# Antibody edits against an HTH luxR-type domain

The target is an HTH luxR-type domain-containing protein from Alcaligenaceae.

Target sequence: MTGTAHDTATTQGPHLTPREVECLRWAAIGKTSAEIGAILGLTERTANFHIKNACTKLDVCNRQAAITHALRAGYLDTLDRVAA

Starting Fv, with VH and VL each numbered sequentially: VH: QVQLLESGGKLVKPGGSLRLSCAASGFTFSDYDMIWIRQAPGKGLEWISYIERDEDTGIYADSLMGRFTISRDNAKNSLYLQMNSLRTEDTAVYYCARDVLLKRGGIIIVGYFDHWGQGTLVTVSS VL: DIVMTQSPLSLPVTPGEPASISCRSSQSLVSSYGNNVLEWYLQKPGQSPQLLIYLASKRASGVPDRFSGSGSGTDFTLKISRVEAEDAGVYYCMQDLSLPITFGGGTKVEIK

The predicted pose of the binder on its target:
């Protein structure tokens, strides 16, 4: 089993970068942007930017909406398995 | 001794393309995030782009509108800026800098730009 | 975007006298950890910028004691207790709280 690579070619919607997907995955688990930064080696500002950019690309107004949309559109496939 | 050296700046016509390089030495390049900042003649500093140490893709100022691409090659200790569809307002000295992440108790508090290159001049003119 | 406004634009100073530079941000620069994420840089004539102050008040390595930073929230000040000839140049504040990273317009310190 290879890792859970995000394949935007099979998703419905705009292309999200691997970093945008990673940040949304951790946010979906309930991590703050500061905690995401500590996990990924980023500052809080950079983690916030990836999530904000994902929100803009998904045409939603907040991170909770971005997480929900990303789950529905298949950007966060491995999260469904872990969350279950 | 930490050194950053930009190169590739020259005179180009509007609509043209140019690739800038930043050669790093004196530190472990792959441990640092990198940035591009520019300064138009007689003007202030403007952040352009940021690239994380382990990433192939960058973060950009909105004003670039997809015209610039930041990249890095950690094996060659090099940072790049590909500039396309150049405009006269892109005329500036372009600096690369390294971003040092300050940590306290495993938490990243702030990043700051402790070393800057000398800059390379890009002139966009008919 | 967070707008950074510096004053004055130009500051002529007699050697040995104090200097004070103001920087205001359009939004609070206080992070979720309570830190003021504001930096000061000096660009000496013909040189690239160099870091002076980070986290609003902490001196970077090798920066003389005559430089001090203060302020919080949206109002920040850089002070030079006794200006020396080598302090001439343009001083920039920078916020590093949110992207895009933004700089103040600069304050040119001239030695009279």
């Amino acid at each position: 089993m290879t890792g859970t690579a995000h394949d935007t070619a099979t998703t419905q919607g705009p292309h999200l970068t691997p970093r945008e997907v990673e940040c949304l995955r951790w946010a979906a688990i309930g991590k703050t942007s500061a905690e995401i930064g500590a996990i990924l080696g980023l500052t809080e500002r950079t983690a916030n930017f990836h999530i904000k950019n994902a929100c803009t690309k998904l045409d939603v107004c907040n991170r909770q909406a971005a997480i929900t949309h990303a789950l529905r559109a298949g950007y966060l496939d491995t999260l469904d398995r872990v969350a279950a | 001794q930490v050194q950053l050296l930009e190169s590739g700046g020259k005179l180009v016509k509007p609509g043209g393309s140019l690739r800038l390089s930043c050669a790093a030495s004196g530190f472990t390049f792959s441990d640092y995030d990198m940035i591009w900042i520019r300064q138009a003649p007689g003007k202030g500093l403007e952040w352009i782009s940021y690239i994380e140490r382990d990433e192939d893709t960058g973060i950009y100022a909105d004003s670039l509108m997809g015209r610039f691409t930041i990249s890095r090659d950690n094996a060659k200790n090099s940072l790049y800026l590909q500039m396309n569809s150049l405009r006269t307002e892109d005329t500036a000295v372009y600096y690369c800098a390294r971003d040092v992440l300050l940590k306290r108790g495993g938490i990243i508090i702030v990043g700051y730009f402790d070393h800057w290159g000398q800059g390379t001049l890009v002139t966009v003119s008919s | 975007d967070i707008v950074m406004t510096q004053s004055p634009l130009s500051l002529p100073v007699t050697p040995g006298e104090p200097a004070s530079i103001s920087c205001r941000s359009s939004q609070s620069l206080v992070s979720s950890y309570g830190n003021n994420v504001l930096e000061w840089y000096l660009q000496k004539p013909g040189q690239s910028p160099q870091l002076l102050i980070y986290l609003a008040s902490k001196r970077a390595s090798g920066v003389p004691d005559r430089f001090s930073g203060s302020g919080s929230g949206t109002d920040f000040t850089l002070k030079i207790s006794r200006v020396e000839a080598e302090d001439a140049g343009v001083y920039y504040c920078m916020q590093d709280l949110s992207l895009p990273i933004t700089f103040g317009g600069g304050t040119k310190v001239e030695i009279k």

All structures, and all verdicts on whether binding rises, falls or holds steady, come from computation rather than measurement.

## CDR-H3 and CDR-L3

The mutant VH V110L is predicted to weaken binding relative to the starting design, which remains the reference. VH Val110, in CDR-H3, only grazes target Thr43. With the longer leucine, the complex cannot be modelled reliably, so the cause is uncertain.

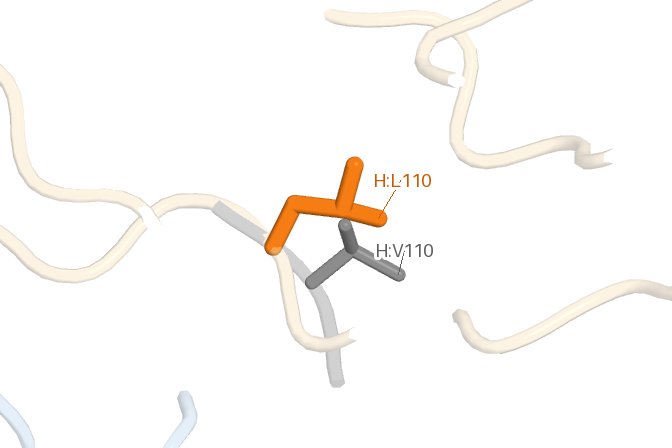
VH V110L, with no target residue near enough to draw; close-ups show old side chains in gray, new ones in orange and target residues in blue. Only one of the repeated predictions is pictured each time, with dashes for its possible hydrogen bonds; the text goes by what most predictions agree on, which may be fewer bonds.

VH I108P/V110A is expected to enhance affinity and becomes the reference. VH Pro108 lies against target Gly41, Leu42 and Thr43, as isoleucine did, and VH Ala110 remains marginal. Elsewhere, VH Tyr50 and Glu52 gain contacts around target Thr46 and Phe49, while CDR-L3 loses some with target Arg45. Proline may stiffen CDR-H3 in a useful shape, but this pair does not separate the edits.

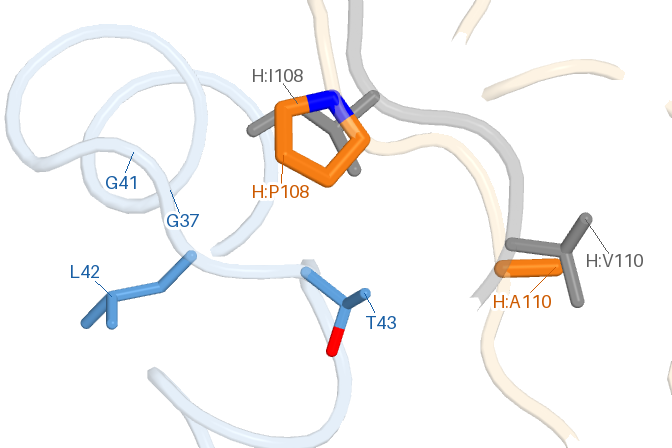
VH I108P/V110A beside target Gly37, Gly41, Leu42 and Thr43.

With VL S98W/L99F, the modelled interaction gets stronger, and both CDR-L3 edits are carried forward. VL Ser98 had no lasting contact, whereas tryptophan reaches target Asn48. VL Phe99 trades leucine's contact with target Lys52 for Arg45 and Thr46 while keeping Phe49. VL Tyr33 gains a hydrogen bond to the backbone of target Ala34, and VH Tyr50 lets go of target Thr46 and Phe49. The larger aromatic side chains plausibly cover this helix better.

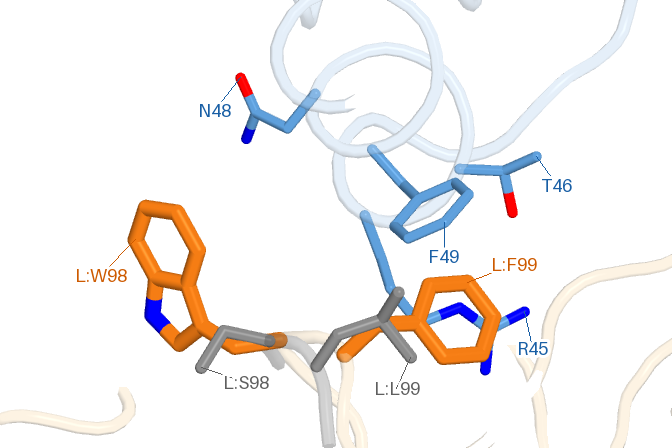
VL S98W/L99F near target Arg45, Thr46, Asn48 and Phe49, with the old binder laid onto the new pose.

VH D99S/VL F99W brings a large predicted loss and is dropped. Serine cannot maintain the salt bridge from VH Asp99 to target Arg45. VL Trp99 hydrogen-bonds to that arginine's backbone but loses target Thr46, and VH Arg53 gains a bond to the backbone of target Gly41. The missing charge partner is a likely cause, although the bulkier ring may contribute.

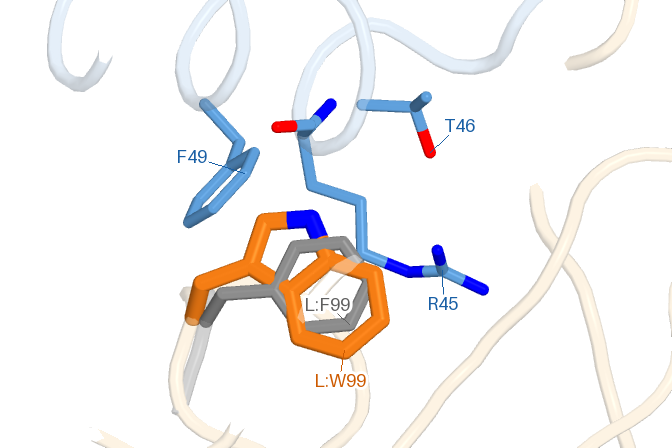
VL F99W with target Arg45, Thr46 and Phe49.

## CDR-L1 near target Glu44

VL S31R/W98Q is expected to reduce affinity sharply, so the reference stands. VL Arg31, like the serine before it, only skims target Glu44 and forms no salt bridge. VL Gln98 gives up tryptophan's contact with target Asn48 and merely brushes Arg45. Either edit could be responsible.

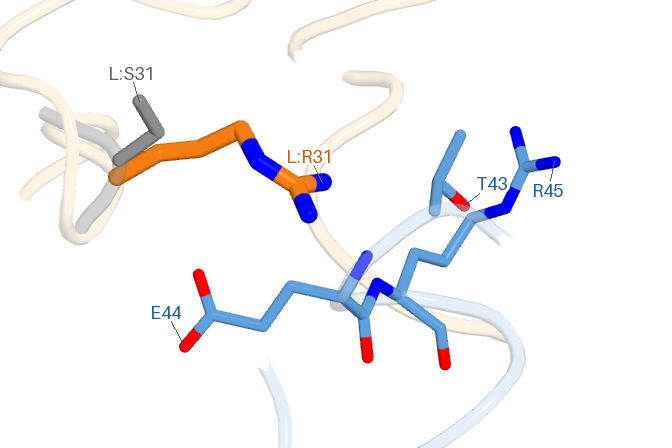
VL S31R near target Thr43, Glu44 and Arg45.

VL S31N yields a predicted gain and becomes the reference. Asparagine is as peripheral to target Glu44 as serine was, so the contacts do not explain the result. An effect on the shape of CDR-L1 is possible.

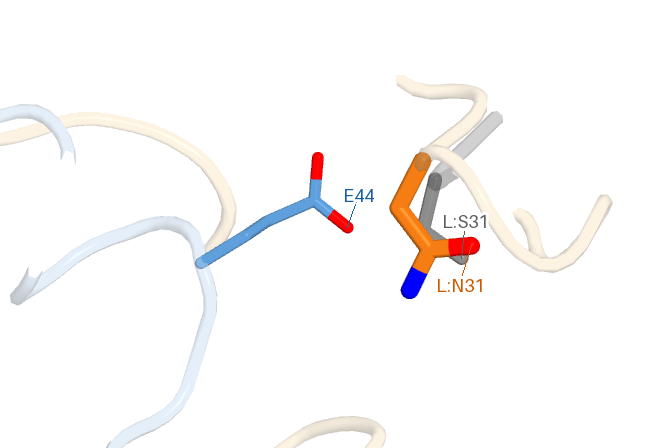
VL S31N beside target Glu44.

## CDR-H2 and the target's arginines

For VH Y50K/VL L97G, the modelled interaction gets much weaker, and neither edit is kept. In the reference, VH Tyr50 rests against target Arg45 and hydrogen-bonds to it. Lysine bonds to target Thr46 instead and puts a positive charge beside the arginine. Glycine removes the contact of VL Leu97 with target Glu44. Repulsion and lost packing probably outweigh a regained backbone hydrogen bond between VL Asp96 and target Arg45.

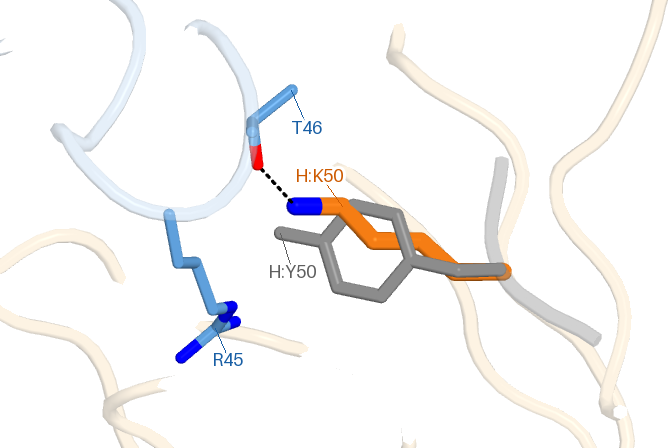
VH Y50K with target Arg45 and Thr46.

VH I59Y is predicted to weaken binding greatly and is set aside. VH Ile59 contacts target Phe49; tyrosine extends to His50 and Asn53 as well, hydrogen-bonding to the histidine. However, VH Glu52 and VL Phe99 both lose target Thr46. The larger ring may push its neighbours out of position, so that added contacts come at the expense of better ones.

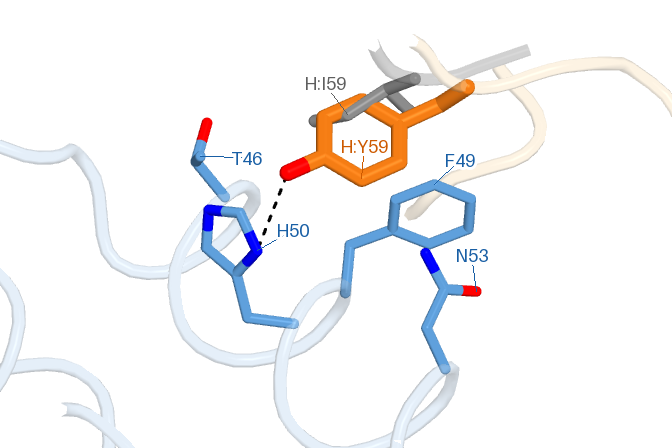
VH I59Y among target Thr46, Phe49, His50 and Asn53.

VH E52S is expected to reduce affinity, leaving the reference unchanged. VH Glu52 forms a salt bridge with target Arg19, hydrogen-bonds to His50 and sits against Thr46. Serine holds none of these, suggesting that the site needs glutamate's reach and charge.

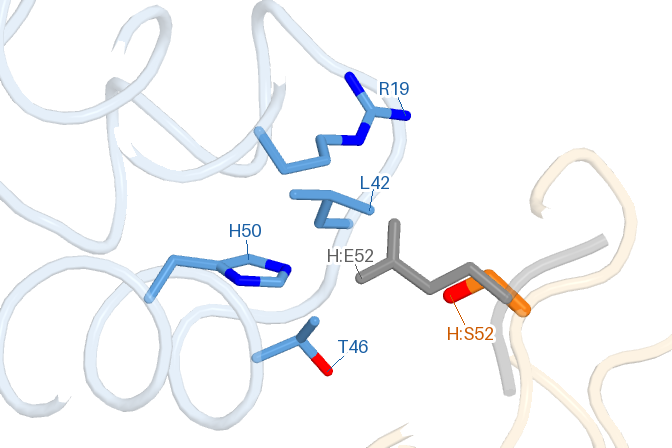
VH E52S with target Arg19, Leu42, Thr46 and His50.

A large predicted loss follows VH E55Y/VL S32R, which is not retained. VH Tyr55 lies against target Pro18 and Arg19 and bonds to the arginine's backbone, but glutamate's salt bridge to Arg19 is gone. VL Arg32 replaces serine's hydrogen bonds to target Glu44 with a salt bridge. It also contacts target Ala34, which VL Tyr33 loses. The new charge pair apparently fails to compensate, though the cost cannot be assigned to either edit.

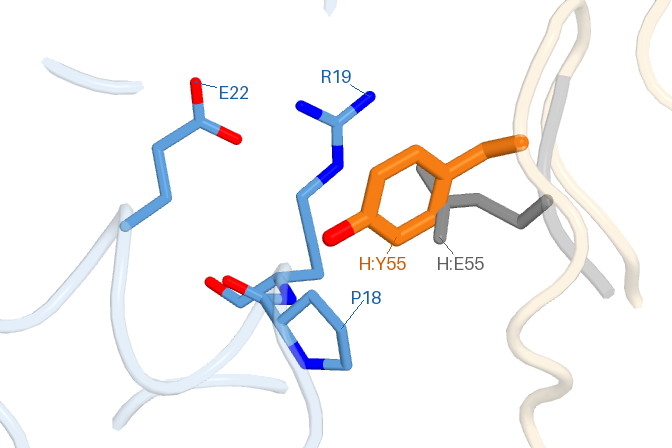
VH E55Y near target Pro18, Arg19 and Glu22.

## The VL side of the interface

VL W98Q alone leaves predicted affinity essentially unchanged, and the reference keeps tryptophan. Glutamine again exchanges contact with target Asn48 for a glancing approach to Arg45, so the large ring appears dispensable. This points to S31R as the likelier cause of the loss with VL S31R/W98Q, and to L99F as the likelier source of the gain with VL S98W/L99F. Both are inferences across different backgrounds.

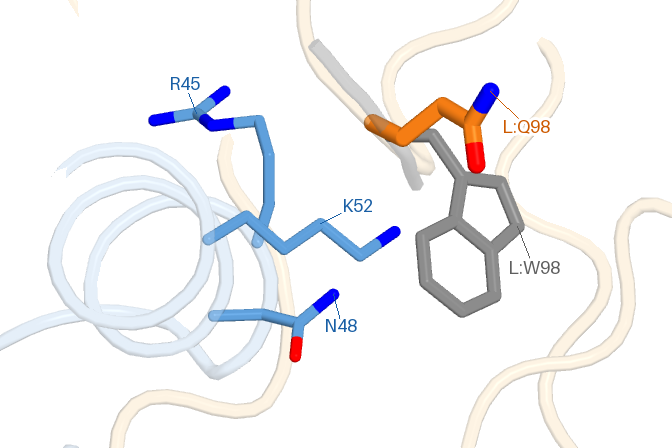
VL W98Q with target Arg45, Asn48 and Lys52.

VL N31S/D96S is predicted to weaken binding and is discarded. VL Ser96 makes a backbone hydrogen bond with target Arg45 in place of aspartate's salt bridge, while VL residue 31 stays at the fringe of target Glu44. Losing the charge may matter, but N31S also reverses an earlier predicted gain and could account for the decline itself.

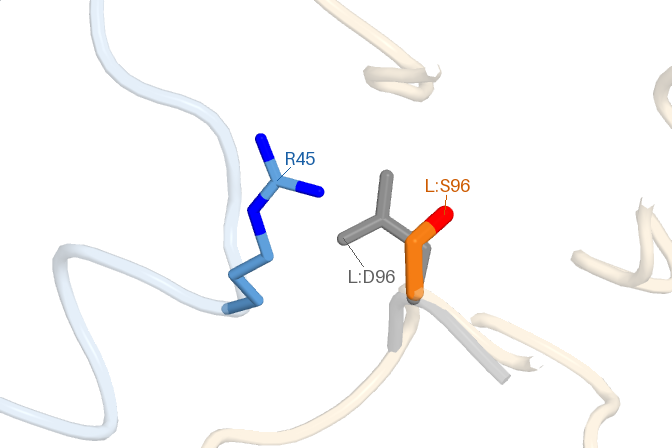
VL D96S beside target Arg45.

The modelled interaction gets weaker with VL Y33V/L97K, so the reference holds. The shorter VL Val33 scarcely reaches target Ala34, which tyrosine covered. VL Lys97 loses leucine's contact with target Glu44 and forms no salt bridge to it, lying loosely near Arg45 instead. VH Pro108 also slips off target Gly41. Together, these changes suggest a looser fit.

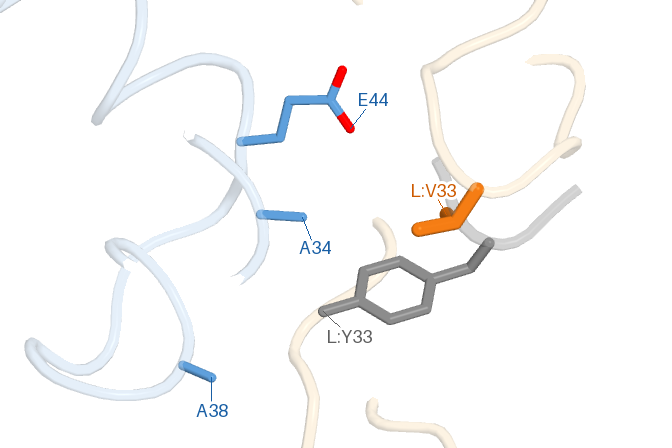
VL Y33V near target Ala34, Ala38 and Glu44.

## CDR-H3 at the target's Gly41–Thr43 loop

VH I109V is expected to leave affinity about the same and is not adopted. Neither side chain makes a persistent contact with the target, which is consistent with little effect from removing a methyl group.

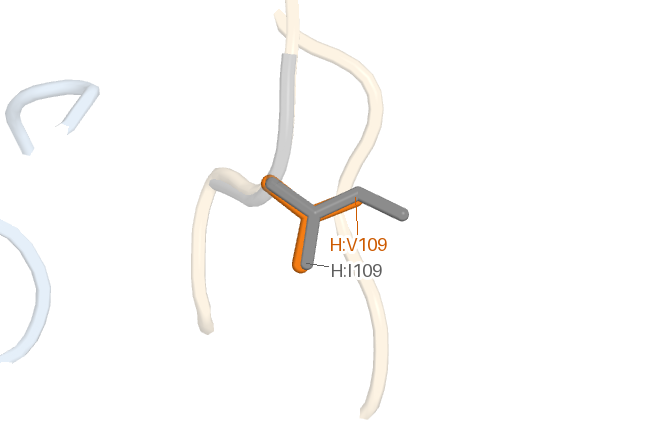
VH I109V, with no target residue close enough to be drawn.

VH E55K/P108A gives a predicted loss and is not carried forward. VH Lys55, in CDR-H2, still lies against target Arg19, but a salt bridge becomes a pairing of like charges. VH Ala108 loses target Gly41 and only grazes Leu42 and Thr43. Both repulsion and reduced coverage of the loop are plausible causes.

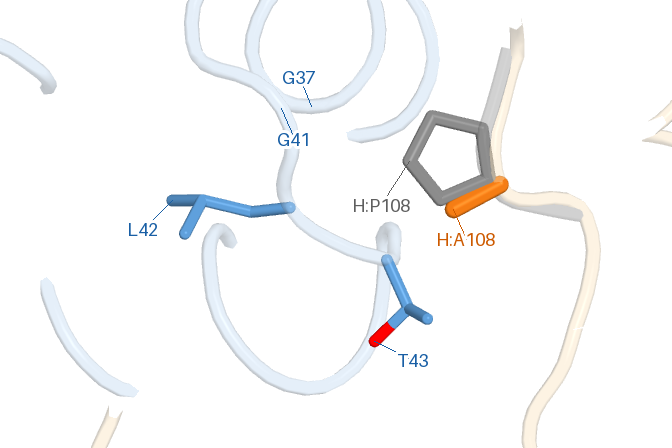
VH P108A with target Gly37, Gly41, Leu42 and Thr43.

VH P108V is expected to reduce affinity, and proline stays. Valine meets target Gly41, Leu42 and Thr43 just as proline does, so the contacts leave the difference unexplained. Proline's constrained backbone may be what helps, which would also fit the mutants containing isoleucine or alanine here.

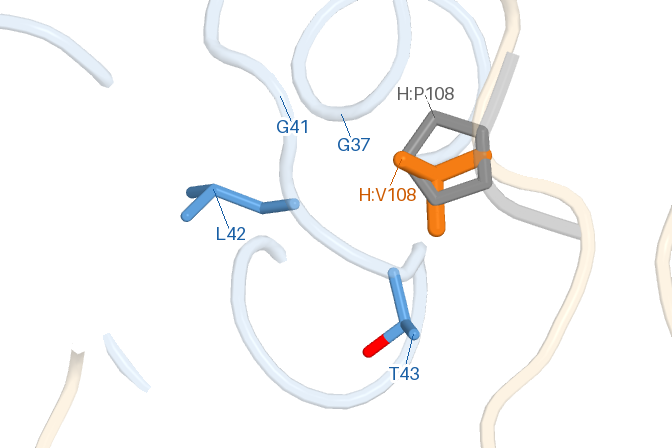
VH P108V with target Gly37, Gly41, Leu42 and Thr43.

## What the target wants from a binder

The best design carries VH I108P/V110A and VL S31N/S98W/L99F. It is predicted to bind much more strongly than the starting design, with moderate confidence in the modelled interface.

Final sequence: VH: QVQLLESGGKLVKPGGSLRLSCAASGFTFSDYDMIWIRQAPGKGLEWISYIERDEDTGIYADSLMGRFTISRDNAKNSLYLQMNSLRTEDTAVYYCARDVLLKRGGIPIAGYFDHWGQGTLVTVSS VL: DIVMTQSPLSLPVTPGEPASISCRSSQSLVNSYGNNVLEWYLQKPGQSPQLLIYLASKRASGVPDRFSGSGSGTDFTLKISRVEAEDAGVYYCMQDLWFPITFGGGTKVEIK

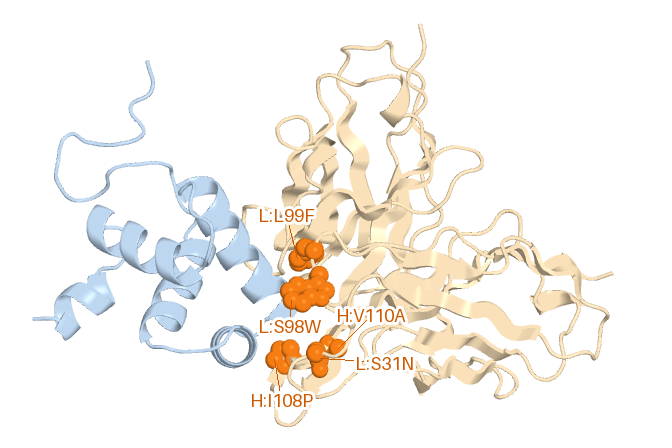
The final complex, with the target in pale blue, the binder in pale orange and side chains that differ from the start as orange spheres.

The predictions favor acidic partners for the target's arginines: VH Glu52 and Glu55 for Arg19, and VH Asp99 and VL Asp96 for Arg45, supported by the ring of VH Tyr50. Only Glu52 is tested in isolation; evidence for the others comes from paired edits.

Around these charges, the predictions favor closely fitted side chains. VL Phe99 covers target Arg45, Thr46 and Phe49, with the compact VH Ile59 alongside, and VH Pro108 suits the target's Gly41–Thr43 loop. VL Tyr33 covers target Ala34, while VL Ser32 and Leu97 give target Glu44 hydrogen bonding and packing. Asparagine is preferred at VL 31 for unclear reasons, and VL 98 and VH 109 tolerate the substitutions tried.

The predictions argue against removing the acids, placing lysine near either target arginine, or enlarging VH 59 or VH 110. Mutants that add positive charge near target Glu44 also fare poorly, although each carries another edit.